A minibinder for low molecular weight phosphotyrosine protein phosphatase

The binder covers a patch of aromatic and aliphatic side chains, bordered by lysines and polar loops, on the low molecular weight phosphotyrosine protein phosphatase of Hydroidolina. Every structure here is predicted, and every binding outcome is inferred from those models rather than measured.

Target sequence: MVEKSVLFVCLGNICRSTMAEAVFRHIISTRSDLQCWKVDSCGTSYYNNGNDPDYRTLDTLRMHGINSYTHKARQISKLDFDRFKWIFVMDSSNYKTVKSLLPKSSNNNLFLLRFYDPDKEEVNPSIIDPYDNGRDCFELCYQQCLKSINNFLAKEFN

Starting binder, 85 residues: QRKTTLEDLLRMVAESGSPDAAEMERLLRRLGELYERIKAGQATEADRREALEIRDRLRRLFREAFEDESDIYLNSYIAANPVRR

Predicted starting complex, target first:
């Protein structure tokens, strides 16, 4: 598997992980030094399989100039561990679920995405789950993804 | 601000009961030394490559040694001490 490969994982694959994927794709599209990334997202649940991202996720992305992101929700599979070196989960529950699926000797980098947020204040920081909340929480989710992804790229792939 | 320290990880390893505890301790101490060189601007390319290899090895060892989510603290330490390629 290639070093420049990233998978974003949340529960439902319609809010947090799609926000993170769209932000990552946008950042790398504007940076010639960051080309050749394999990027995707998925969920720990199959509940939303085949669904488009939440319209509030898409609205938030559009407000930030990200207008062409598309995705169909899918559940994480064991093939993902052969395809993606970096696996970013959104919270501790996602972490526990994905860890239980990992092959024991795998070389995947399994992280909470927000470990890379320079403004985090907790040991185990999470991306806010905006699903049952208003547009302000979707904006916060965007900002947390943006800060974490920018810092990750600057620190690990500058 | 509460950050995972090298000492926190060494204590976790010492208390783990893992058959790999001695290797994990050795790797953690070496990683700490490499991080000090990196922070001081004194690291070579070989030092950075070694740090990345140690990070990968430690992640595998911690994942096996800690069945719960406790291995996440190694990842917190790693994220706080990034290594450029």
């Amino acid at each position: 598997m290639v070093e420049k490969s990233v998978l974003f994982v949340c529960l439902g694959n319609i809010c947090r992980s799609t926000m993170a994927e769209a932000v990552f794709r946008h950042i790398i599209s504007t940076r010639s030094d960051l080309q050749c990334w394999k990027v995707d997202s998925c969920g720990t649940s199959y509940y939303n399989n085949g669904n488009d991202p939440d319209y509030r996720t898409l609205d938030t992305l559009r407000m930030h100039g990200i207008n062409s992101y598309t995705h169909k929700a899918r559940q994480i599979s064991k093939l993902d561990f052969d395809r993606f070196k970096w696996i970013f989960v959104m919270d501790s529950s996602n972490y526990k679920t994905v860890k239980s699926l990992l092959p024991k000797s795998s070389n995947n980098n399994l992280f909470l995405l927000r470990f890379y947020d320079p403004d985090k204040e907790e040991v185990n920081p999470s991306i806010i789950d905006p699903y049952d909340n208003g547009r302000d929480c979707f904006e916060l989710c965007y900002q947390q993804c943006l800060k974490s992804i920018n810092n990750f790229l600057a620190k690990e792939f500058n | 601000q509460r950050k995972t320290t090298l000492e926190d990880l060494l204590r976790m390893v010492a208390e783990s009961g893992s058959p790999d505890a001695a290797e994990m301790e050795r790797l953690l101490r070496r990683l700490g030394e490499l991080y000090e060189r990196i922070k001081a601007g004194q690291a070579t390319e070989a030092d950075r490559r070694e740090a990345l290899e140690i990070r990968d090895r430690l992640r595998r060892l911690f994942r096996e040694a800690f069945e719960d989510e406790s291995d996440i603290y190694l990842n917190s330490y790693i994220a706080a001490n990034p290594v450029r390629r």

Each design modifies the template, the best binder so far, beginning with this one. Positions refer to the binder, while residues named by letter and number, such as Y95, belong to the target.

What comes of E to K at position 69, a loop residue resting against Y95?

Result: Computed binding goes down sharply, and the binder has no reliable placement. The reversed charge may be repelled by nearby target lysines.

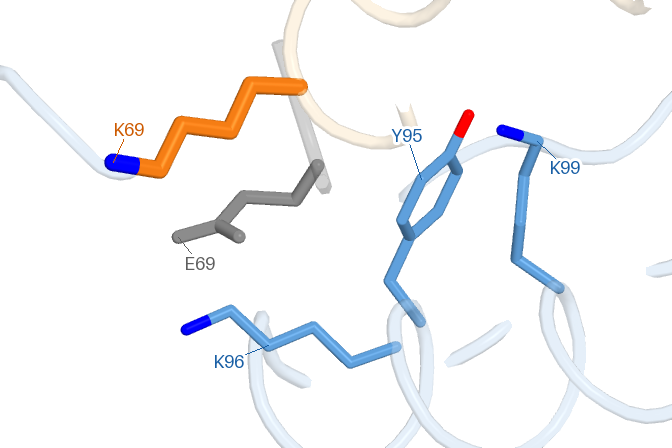
E to K at position 69 near Y95, K96 and K99, with the old side chain gray, the new one orange and target residues blue. In every panel, a dashed line is a polar contact in that particular model; the text goes by what most predictions agree on, which may be fewer bonds.

What about Q to N at position 1 together with R to G at position 60? The glutamine has no stable target partner, while the arginine, in helix 3, touches S105 and hydrogen-bonds to N107.

Result: Computed binding goes down, leaving the docking uncertain. Glycine may loosen the helix, but neither swap is tested alone.

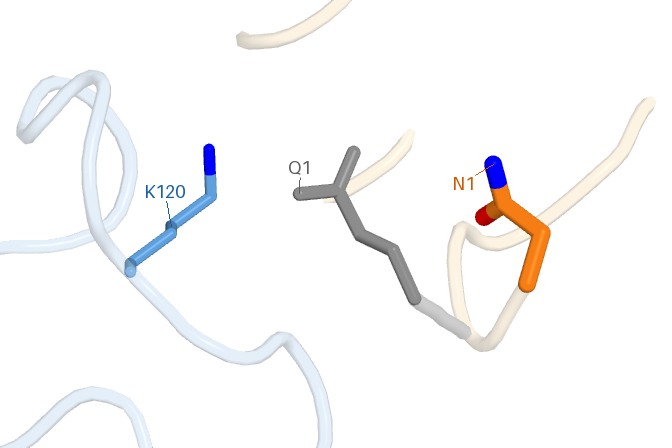
Q to N at position 1, with target K120.

How does R to Q at position 60 fare, replacing that same partner of S105 and N107?

Result: Computed binding holds about level. Glutamine only grazes S105 and S106, suggesting that the N107 hydrogen bond is dispensable.

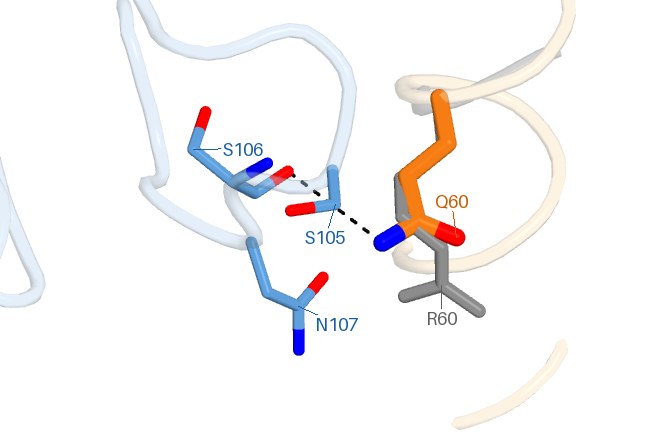
R to Q at position 60, with target S105, S106 and N107.

What follows from D to E at position 68, where the loop backbone hydrogen-bonds to K99?

Result: Computed binding goes far down, and no dependable bound arrangement emerges. The charge is unchanged, so the loop may need aspartate's shorter reach to hold its shape.

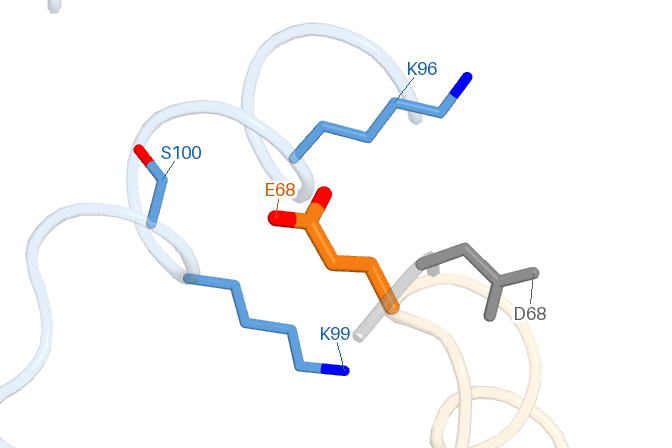
D to E at position 68, with target K96, K99 and S100.

And I to A at position 78, where helix 4 leans on F111?

Result: Computed binding goes down steeply, with no convincing docking. Alanine is probably too small to cover the aromatic ring.

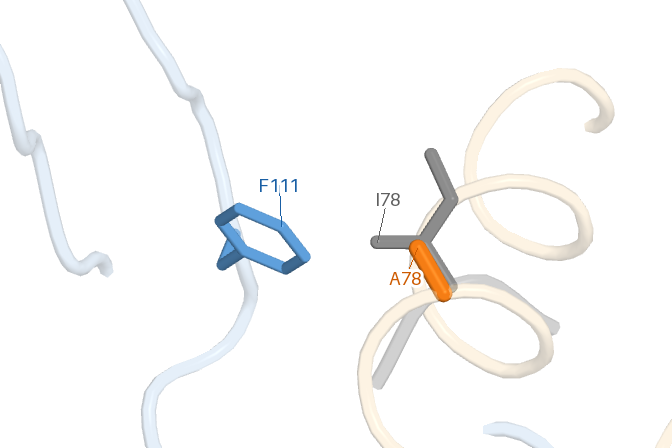
I to A at position 78, with target F111.

What does F to D at position 66 do, at another loop residue whose backbone bonds to K99?

Result: Computed binding goes down. Aspartate makes no lasting target contact, position 69 leaves Y95, and position 72 leaves L112, which suggests a shifted loop.

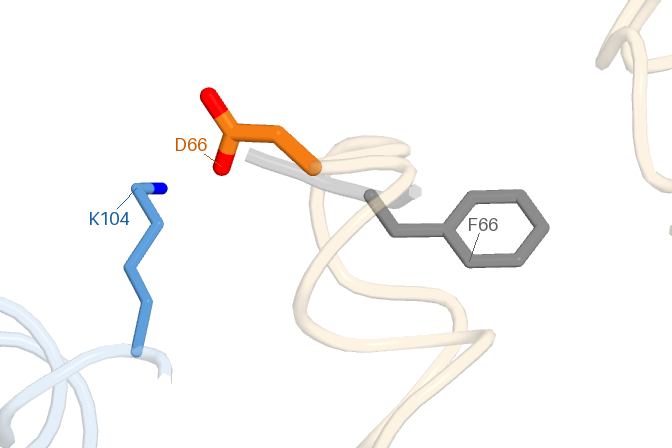
F to D at position 66, with target K104.

What happens with I to L at position 72, in helix 4 against Y95, L112 and F115?

Result: Computed binding goes up, and this design becomes the template. Leucine keeps those partners and reaches N124, while the serine at position 76 gains a hydrogen bond to the V123 backbone. Branching farther from the backbone may suit this hydrophobic patch.

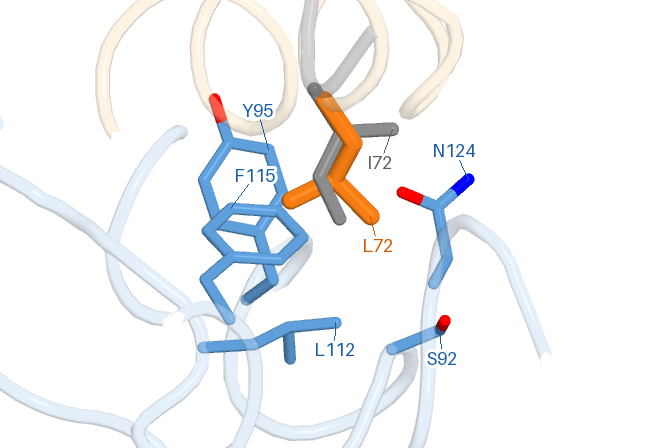
I to L at position 72, with target Y95, L112, F115 and N124.

What about Q to G at position 1 with N to T at position 75? The glutamine now brushes E121. The asparagine, in helix 4, lies against F111 and F115 and hydrogen-bonds to Y95 and the L110 backbone.

Result: Computed binding goes up, and both swaps enter the template. Glycine forms a backbone-to-backbone hydrogen bond with E121, and threonine keeps the aromatic contacts without asparagine's hydrogen bonds. The new bond or the less polar side chain could be responsible, but their effects cannot be separated.

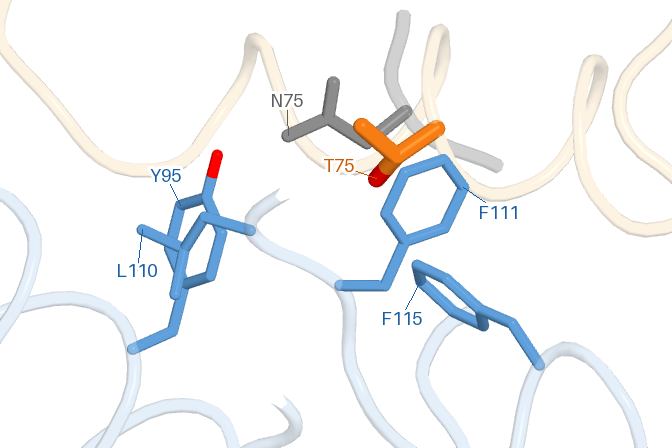
N to T at position 75, with target Y95, L110, F111 and F115.

How does S to R at position 76 fare, where helix 4 meets F115?

Result: Computed binding goes down sharply. Arginine keeps F115, touches V123 and bonds to its backbone, but position 69 loses Y95. Its bulk may unseat the helix.

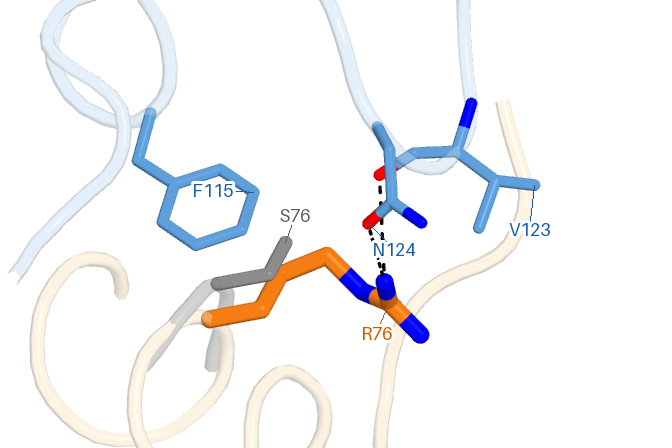
S to R at position 76, with target F115, V123 and N124.

What comes of E to D at position 67, a loop residue that just grazes K99?

Result: Computed binding goes far down. Aspartate also grazes K99, but position 68 trades its backbone bond to K99 for a salt bridge, and position 69 loses Y95. The cost probably lies in altered loop geometry.

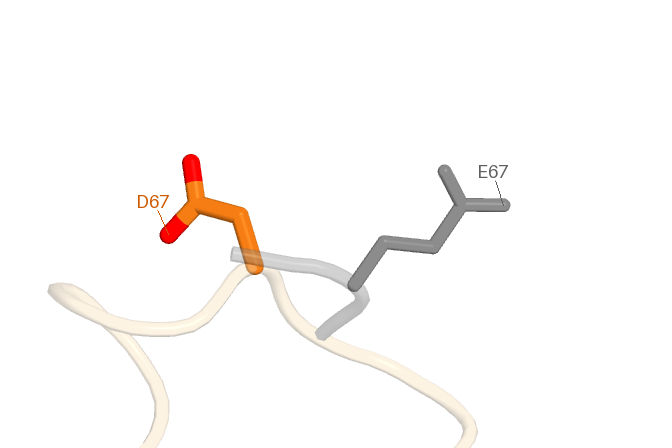
E to D at position 67, with no target residue near enough to draw.

And A to L at position 80, in helix 4, whose backbone bonds to K155?

Result: Computed binding goes down. The bond persists, and the contacts offer no explanation.

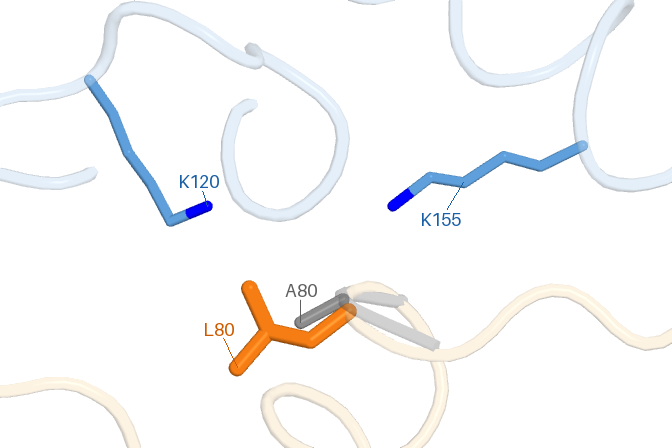
A to L at position 80, with target K120 and K155.

What does A to L at position 79 do, where helix 4 faces F111, F115 and Y116?

Result: Computed binding goes down steeply. Leucine touches the same rings, but helix 3 loses contacts with E156, N109 and N107. The larger side chain may tilt the binder.

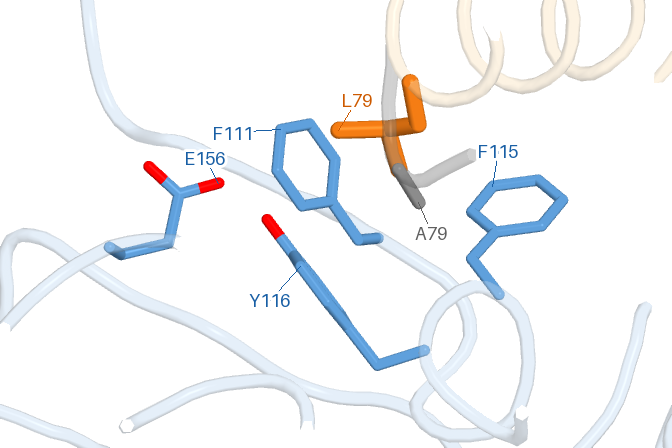
A to L at position 79, with target F111, F115, Y116 and E156.

What about E to Y at position 69 with R to P at position 84, loop residues touching Y95 and E156 respectively?

Result: The pair sends computed binding far down, and the binder cannot be placed reliably. Losing the acid or stiffening the tail could each contribute.

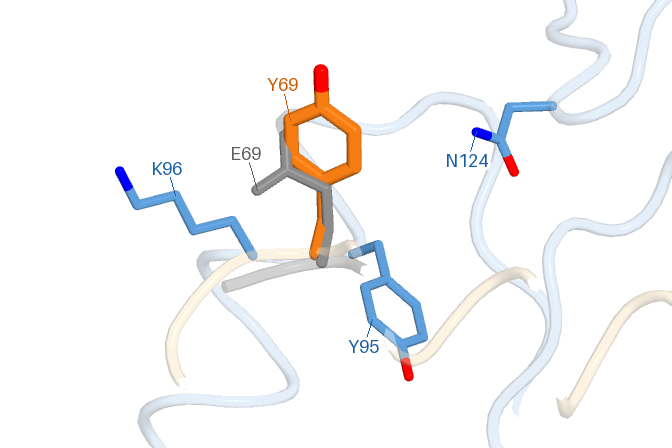
E to Y at position 69, with target Y95, K96 and N124.

What follows from R to I at position 59? This helix 3 arginine sits near K85, touches N109 and F111, and hydrogen-bonds to N109 and the N108 backbone.

Result: Computed binding goes up, and the swap joins the template. Isoleucine touches only F111, while position 56 gains a salt bridge with K85 and position 63 bonds to the N108 backbone. Relieving repulsion from K85 while still covering the ring is a likely reason.

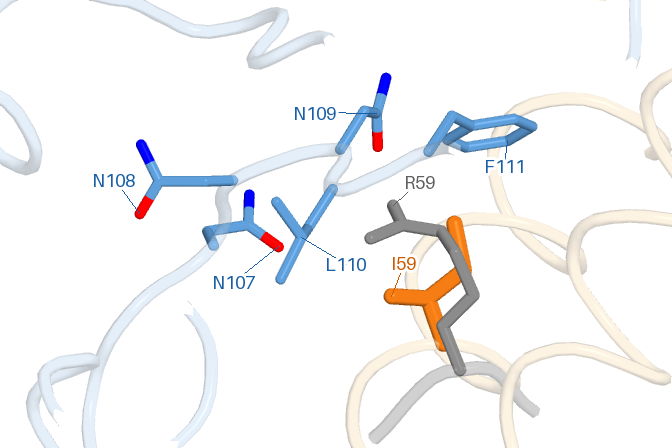
R to I at position 59, with target N108, N109 and F111.

How does A to E at position 79 fare? The alanine touches F111, F115 and Y116, and its backbone bonds to K155.

Result: Computed binding goes down sharply. Glutamate forms salt bridges with K120 and K155 but loses F111, and positions 80 and 84 lose their backbone bonds to K155. A long, charged group seems ill suited to this aromatic site.

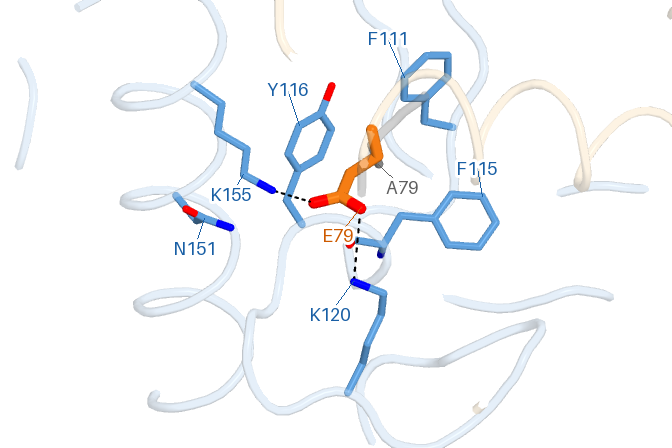
A to E at position 79, with target F111, F115, Y116, K120 and K155.

What happens with S to G at position 76, the serine against F115?

Result: Computed binding is essentially unchanged, so the template keeps serine. Glycine only skims F115, suggesting that the serine side chain adds little.

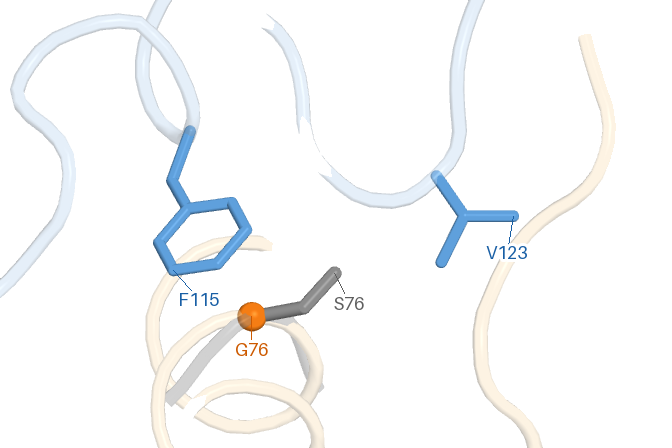
S to G at position 76, with target F115 and V123.

And A to V at position 79, amid F111, F115 and Y116 and bonded through its backbone to K155?

Result: Computed binding goes down. Valine keeps the rings, but the backbone bonds to K155 from positions 79, 80 and 84 disappear. Even modest bulk may push the helix end away.

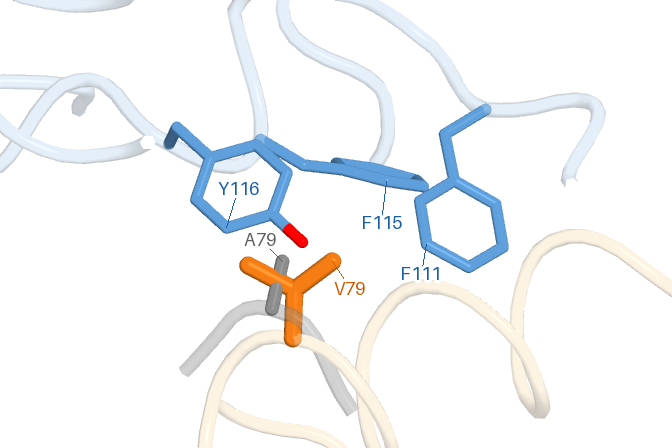
A to V at position 79, with target F111, F115 and Y116.

The best design carries Q to G at position 1, R to I at position 59, I to L at position 72 and N to T at position 75. Its computed binding is far above that of the starting binder, and its interface is predicted with confidence.

Best sequence: GRKTTLEDLLRMVAESGSPDAAEMERLLRRLGELYERIKAGQATEADRREALEIRDRLIRLFREAFEDESDLYLTSYIAANPVRR

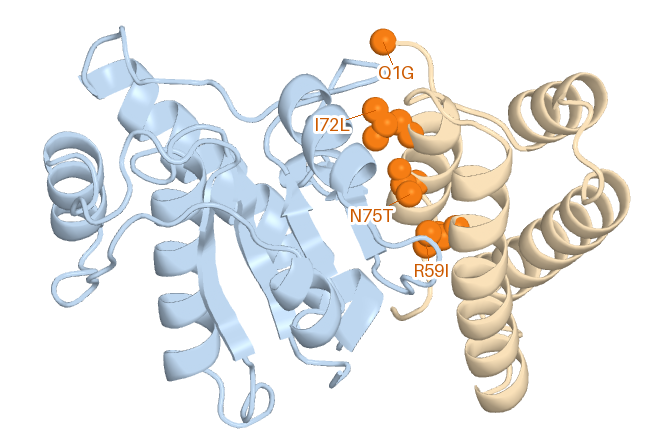
The whole complex, with the target pale blue, the binder pale orange and side chains that differ from the start as orange spheres.

The predictions favor a helix fitted closely against Y95, F111, L112, F115 and Y116, with leucine at position 72, isoleucine at 78, a small residue at 76 and alanines at 79 and 80. Threonine at 75 and glycine at 1 are supported only as a pair. In helix 3, they favor a hydrophobic residue at 59, alongside salt bridges from arginine at 55 to E156 and aspartate at 56 to K85, while position 60 tolerates glutamine. The loop beside Y95 and K99 does best with its original phenylalanine and acids at positions 66 to 69. The predictions argue against even conservative swaps at 67 and 68, positive charge at 59 or 69, and added bulk at 76, 79 or 80.